# Editing a nanobody against a DUF2283 protein

The starting design was a nanobody lying across the strands and neighbouring loops of a DUF2283 domain-containing protein from the PVC group.

Target: MKVIYDKETDTLSIILRPGKVAESDEIRDGLIFDYDKSGRVLSIELLDASEQVKGPQSVEFALAGSE

Starting nanobody: EVQLVESGGGQVETGGSLRLSCQASGSISNFYFMAWFRQRPGKEREFVATIQIKRGKTTYGSSVKGRFTISRDNAKSTVYLQMNSLKPEDTAVYYCYAYRALVPSWGQGTQVTVSS

This is the structural model for those sequences.
Amino acid sequence: MKVIYDKETDTLSIILRPGKVAESDEIRDGLIFDYDKSGRVLSIELLDASEQVKGPQSVEFALAGSE
Amino acid sequence: EVQLVESGGGQVETGGSLRLSCQASGSISNFYFMAWFRQRPGKEREFVATIQIKRGKTTYGSSVKGRFTISRDNAKSTVYLQMNSLKPEDTAVYYCYAYRALVPSWGQGTQVTVSS
């Protein structure tokens, strides 16, 4: 899984898997899901990300209950 | 693949106006947003304005807010930049930009020169 923040365009992209985008759906203002032909989500994209995400240039990843 | 062609650049005096156009080779309705960037002499490329194609939401760089207006005409597959109250600092090559599904597309640029 890859998380990309483009500072110039203020776009946050969460890439779940590789593939060709066959269809996209903007389910809320600036929140877009990209799908392949089979309907799997390939990426989630947030436009104007800094309006919704504090500090979009960093991310924390943790496994719940892992030790 | 979508090609973007800018036009409307030229020379204008301080305080003048220019309107830039960016025509896409195909429909723009599938882009998430289109934008204008510029590169001033000896400077890095910088953001000018965006327009989200579906909803029409616009965002501007602080140095151009209130003076520049981005708009679109989906029927003509064209995005515009109306530039008013131009200053010498606005002298740059202006680039059209379109974004869809992790894929950016860039135009070749059009020169704007603002004389004092």

Numbering is sequential along each chain, not an antibody scheme. CDR1 covered the target's hydrophobic I32 and L47, CDR2 faced its acidic E26, D29, D48 and E51, and CDR3 reached its T11, I15, V21 and E45. All structures and binding effects here are computed estimates that only experiments could confirm. Edited residues always belong to the nanobody.

## Step 1: K54Y, Y99K, L102K

K54 grazed target E26, Y99 touched target T11 and hydrogen-bonded to E45, and L102 lay against target I15 and E45. The model rated the variant far less likely to bind than the start. No reliable placement emerged, leaving the cause unresolved.

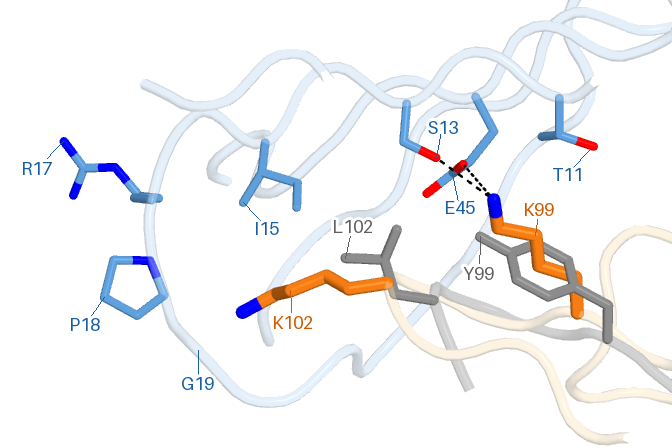
Y99K and L102K, with old side chains gray, new ones orange, and target residues including T11, I15 and E45 blue. Dashes in these pictures mark polar contacts in a single prediction; the description keeps to bonds found in a majority of the models.

## Step 2: Y32N, K57R, L102M

Y32 hydrogen-bonded to target S24 and D34 and covered I32, E45 and L47. K57 formed salt bridges with target D48 and E51, while L102 touched target I15. Predicted binding became far less likely, with no dependable pose. Losing the ring may have exposed the hydrophobic patch.

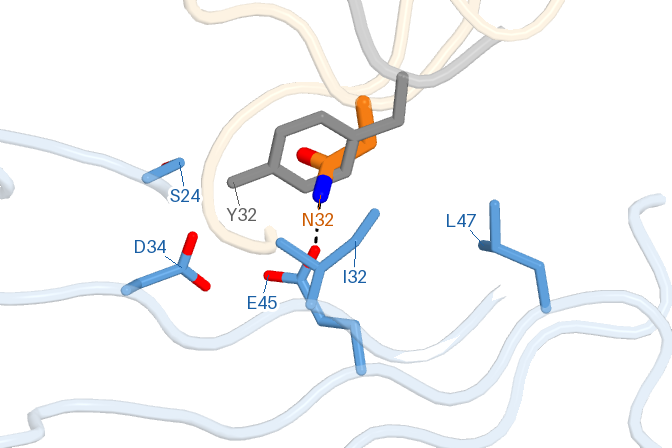
Y32N near target S24, I32, D34 and L47.

## Step 3: F33W, A101V

F33 rested on target T9 and L47, and A101 on target V21. Enlarging both made binding far less likely, by the model. The nanobody could not be placed confidently, perhaps because one site lacked room.

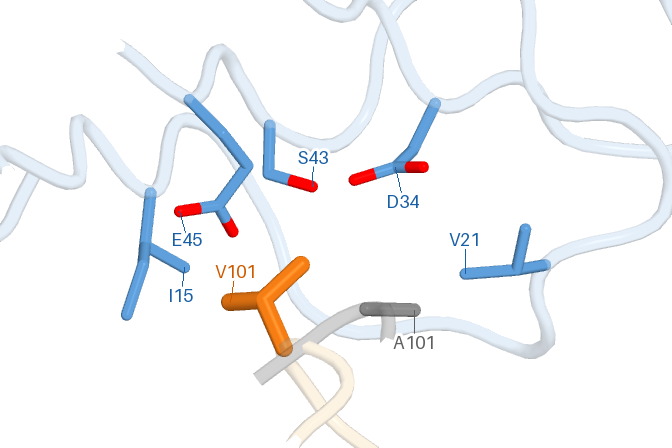
A101V beside target I15, V21 and S43.

## Step 4: Y32G, Y99L

Both tyrosines touched target E45, from CDR1 and CDR3 respectively. The variant was computed to be far less likely to bind, and its position was uncertain. Removing two rings and their hydrogen bonds plausibly cost too much interface.

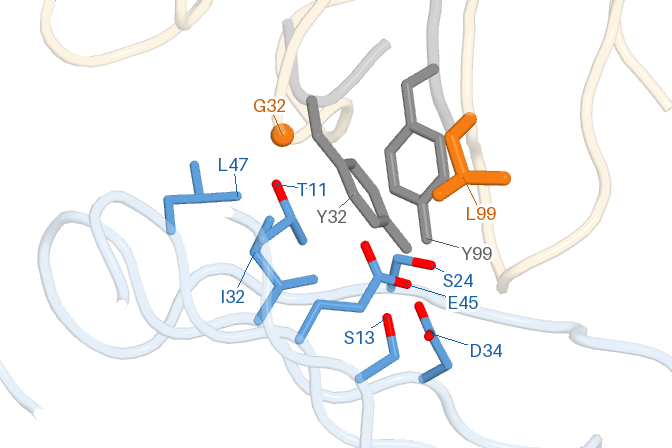
Y32G and Y99L with target T11, I32 and E45.

## Step 5: K54R, K57D, T59A

In CDR2, K54 brushed target E26, K57 paired with target D48 and E51, and T59 grazed target D48. Binding was far less likely in the model, which found no convincing arrangement. The acidic patch may have repelled the new aspartate.

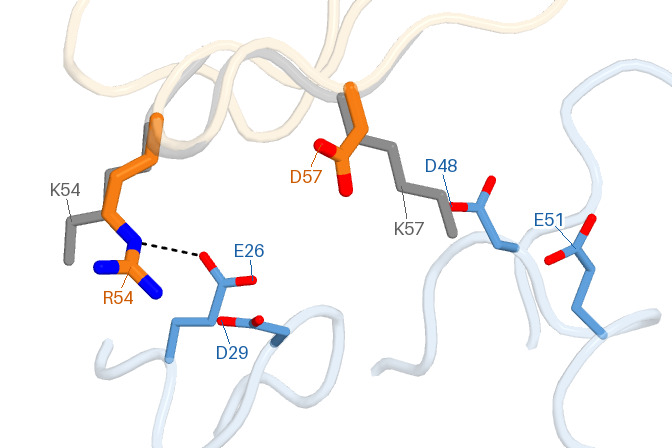
K54R and K57D near target E26, D29, D48 and E51.

## Step 6: Y32D, Y99F

Y32 had covered target I32 and L47, and Y99 had hydrogen-bonded to target E45. The model judged this pair far less likely to bind and offered no trustworthy complex. Aspartate probably suited neither the hydrophobic patch nor its acidic rim, and phenylalanine lacked tyrosine's hydroxyl.

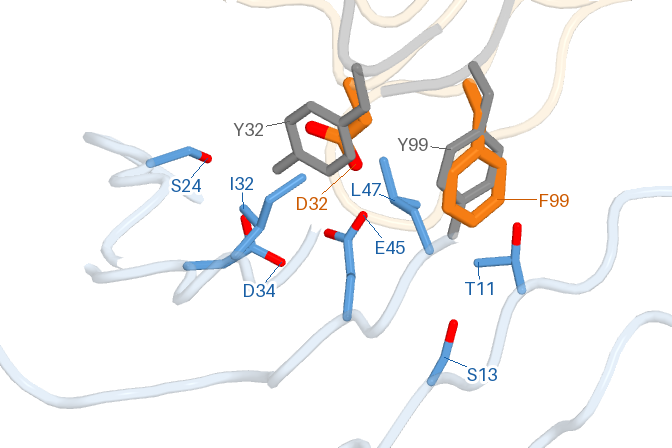
Y32D and Y99F with target I32, D34 and E45.

## Step 7: Q52N, T59N

In CDR2, Q52 touched target L47 and hydrogen-bonded to D48, which the nanobody's T59 only just reached. The variant was less likely to bind, by the model. N52 merely skimmed its partners, N59 made no lasting contact, and F37 and Y97 lost target T9. The shorter side chain at 52 probably lacked reach.

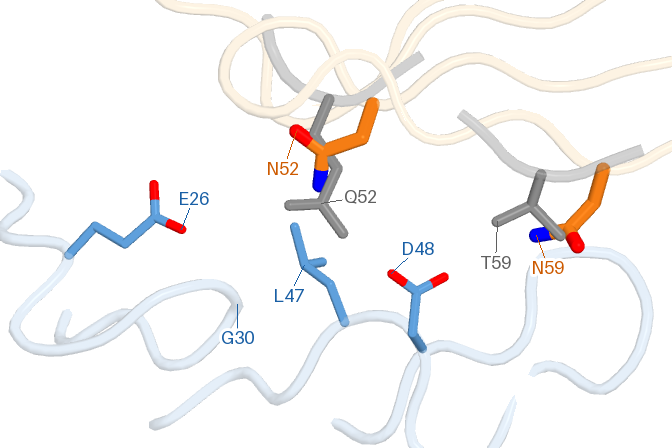
Q52N and T59N near target L47 and D48.

## Step 8: Y32R, K54H, R55Y

Y32 sat on the hydrophobic patch, K54 grazed target E26, and R55 formed salt bridges with target E26 and D29. The predicted likelihood of binding fell sharply. No pose was reliable, though removing two positive charges opposite acids was a plausible cost.

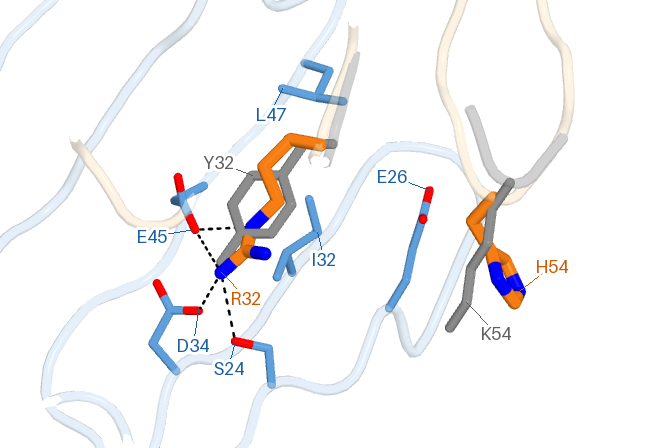
Y32R and K54H with target E26, I32 and L47.

## Step 9: Y32H, P104A

Y32 bonded to target S24 and D34, whereas P104 in CDR3 had no regular partner. The model found binding less likely. H32 kept target I32 and hydrogen-bonded to E45 but lost S24, D34 and L47, while the nanobody's A104 stayed clear. The smaller, more polar ring may have covered the patch poorly.

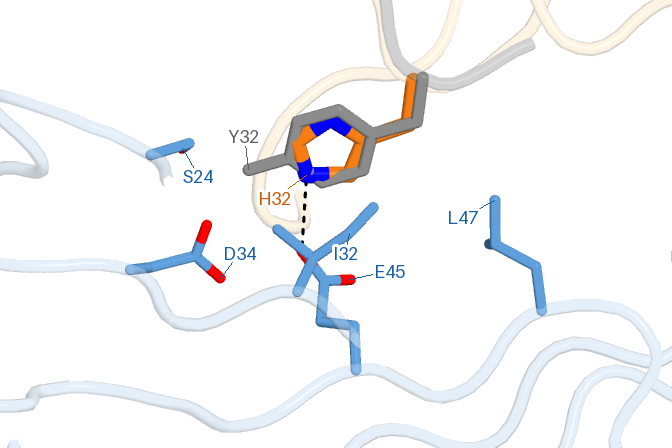
Y32H beside target S24, I32 and E45.

## Step 10: F33L, K54N, R100V

F33 contacted target T9 and L47, K54 skimmed target E26, and R100 in CDR3 brushed target V21 and S24. This combination was far less likely to bind, according to the model. Without a credible pose, contacts could not explain why.

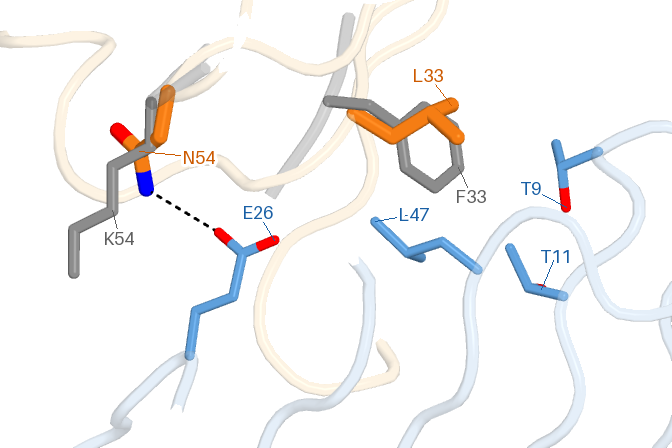
F33L and K54N near target T9, E26 and L47.

## Step 11: K57Y, Y99D

K57 paired with target D48 and E51, and Y99 bonded to target E45. Modelled binding became far less likely, so the start remained the best design so far. Placement was uncertain, but both edits made the nanobody's charge less complementary to this acidic surface, a likely penalty.

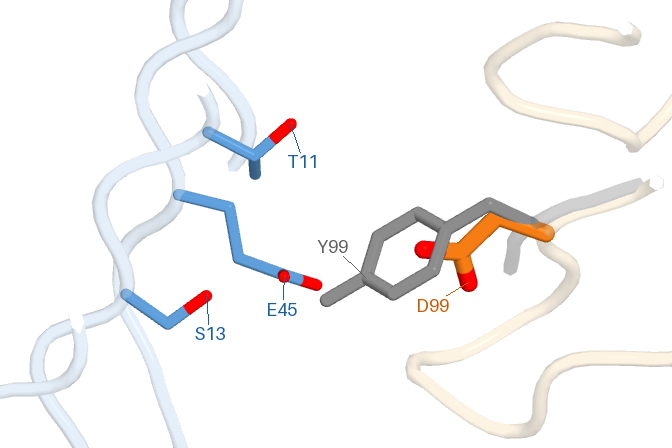
Y99D laid onto the earlier design's pose, with target T11, S13 and E45.

## Step 12: Y32F, Q52R

Y32 hydrogen-bonded to target S24 and D34, and Q52 to target D48. The variant was more likely to bind, by the model, and both edits were carried forward. F32 still lay against target S24, I32 and L47. R52 kept target L47 and formed salt bridges with E26, D29 and D48. Arginine's reach and charge probably helped, and the hydroxyl at 32 appeared dispensable here, although neither edit was tested alone.

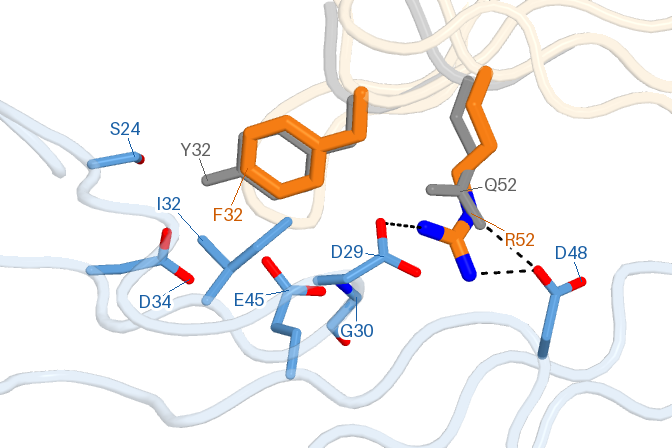
Y32F and Q52R with target S24, D29, I32 and D48.

## Step 13: K57H, Y99R

K57 still paired with target D48 and E51, and Y99 touched target T11 and E45. Against the new best design so far, predicted binding was far less likely. R99 formed a salt bridge with target E45, but H57 scarcely reached target D48. Losing the lysine's salt bridges may have outweighed the gain.

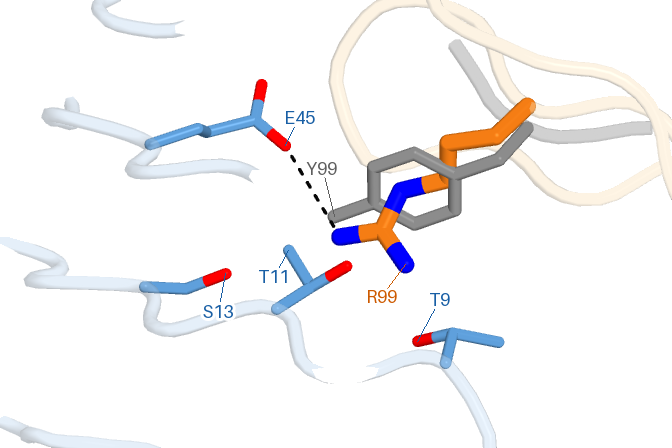
Y99R near target T11, S13 and E45.

## Step 14: K54R, Y99R, P104G

K54 grazed target E26, Y99 contacted target T11 and E45, and P104 had no steady partner. The model rated this variant more likely to bind, making it the best design so far.

R99 paired with target E45 and hydrogen-bonded to S13, while the nanobody's R54 and G104 made no lasting contacts. L102 gained target S43 and a backbone hydrogen bond to E45, and the nanobody's K57 exchanged target D48 for D29. Glycine may have let CDR3 settle differently. Since step 13 also contained Y99R, the accompanying edits evidently mattered.

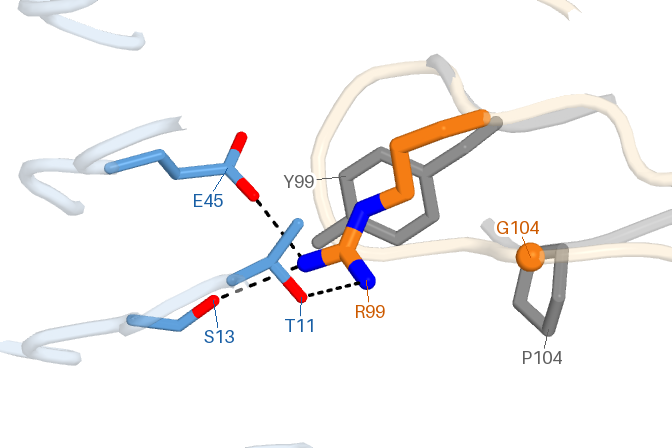
Y99R and P104G with target T11, S13 and E45.

## Step 15: F32P, F33Y, R52V

F32 covered target I32 and L47, F33 touched target T11 and L47, and R52 engaged the acidic patch. Binding became far less likely in the model, with no secure pose. Losing both the ring at 32 and the charge at 52 probably undermined two anchors.

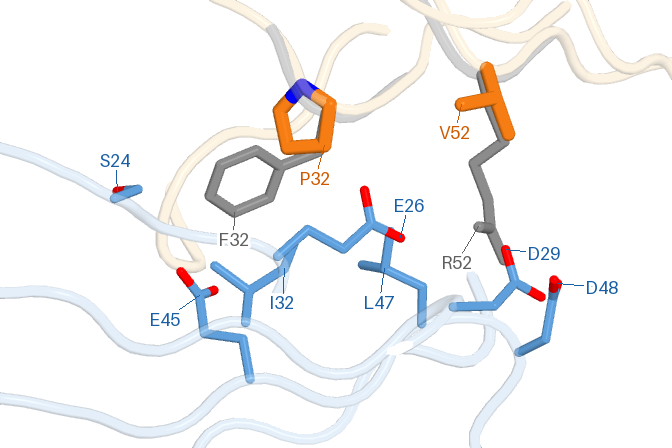
F32P and R52V laid onto the earlier design's pose, with target E26, I32, L47 and D48.

## Step 16: F32A, R55H, Y97I

F32 lay on the hydrophobic patch, R55 paired with target E26 and D29, and Y97 in CDR3 touched target T9. The model considered the variant far less likely to bind and could not place it reliably. Reduced packing and lost charge may both have contributed.

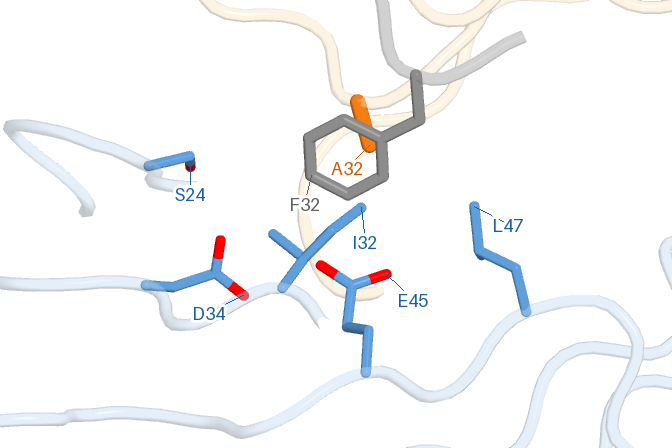
F32A near target S24, I32 and L47.

## Step 17: F32R, R99Y

F32 rested on target S24, I32, E45 and L47, while R99 bonded to target S13 and E45. The computed likelihood of binding dropped steeply. R32 gained salt bridges with target D34 and E45 but lost L47. Y99 recovered its original contacts, and R52 lost its bridge to target E26. The new charge pairs apparently could not offset the losses.

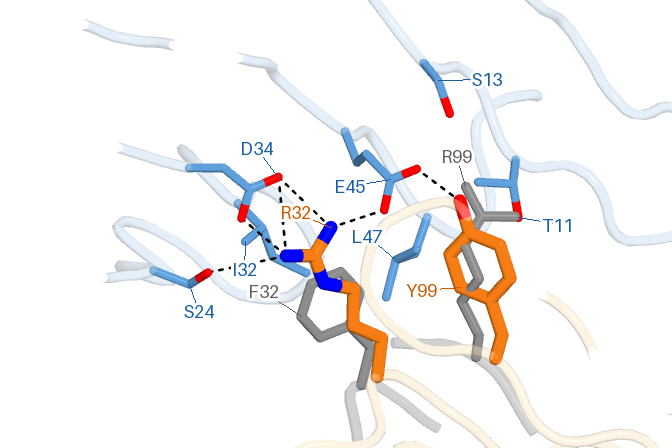
F32R and R99Y with target S13, D34, E45 and L47.

## Step 18: F32Y, A101K, L102D

F32 covered target I32 and L47, A101 touched target V21, and L102 lay against target I15, S43 and E45. By the model, binding was far less likely, and no clear pose emerged. Because tyrosine at 32 had fitted earlier, the charges introduced at hydrophobic contacts were the likelier cause.

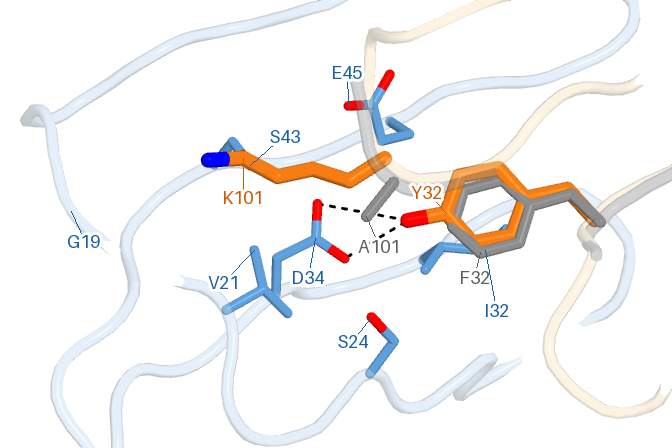
F32Y and A101K near target V21, I32 and L47.

## The final design and what the target wants

The overall best came from step 14 and carried Y32F, Q52R, K54R, Y99R and P104G. The model rated it far more likely to bind than the start, with moderate confidence in its interface.

Final nanobody: EVQLVESGGGQVETGGSLRLSCQASGSISNFFFMAWFRQRPGKEREFVATIRIRRGKTTYGSSVKGRFTISRDNAKSTVYLQMNSLKPEDTAVYYCYARRALVGSWGQGTQVTVSS

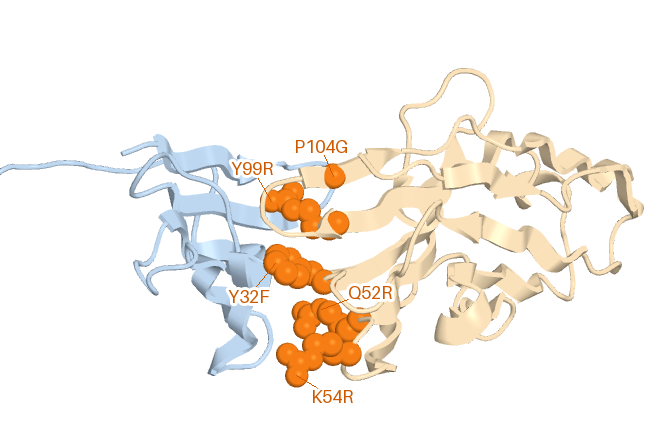
The final complex, with the target pale blue, the nanobody pale orange, and side chains that differ from the start as orange spheres.

The predictions favor a hydrophobic centre flanked by positive charge. Nanobody positions 32 and 33 suit aromatic rings over target I32 and L47. Long, basic side chains at 52, 55 and 57 match the target's acidic E26, D29 and D48, and arginine at 99 can engage target S13 and E45, although its value depended on accompanying edits. Small A101 and hydrophobic L102 cover target V21 and I15, while the nanobody's F37, R45, Y97 and W106 support the target's E8–T9 loop.

The predictions argue against small or charged residues at 32, shortening 52, removing positive charge from CDR2, and adding acids to the interface. Every step combined edits, so these preferences for individual positions remain inferences.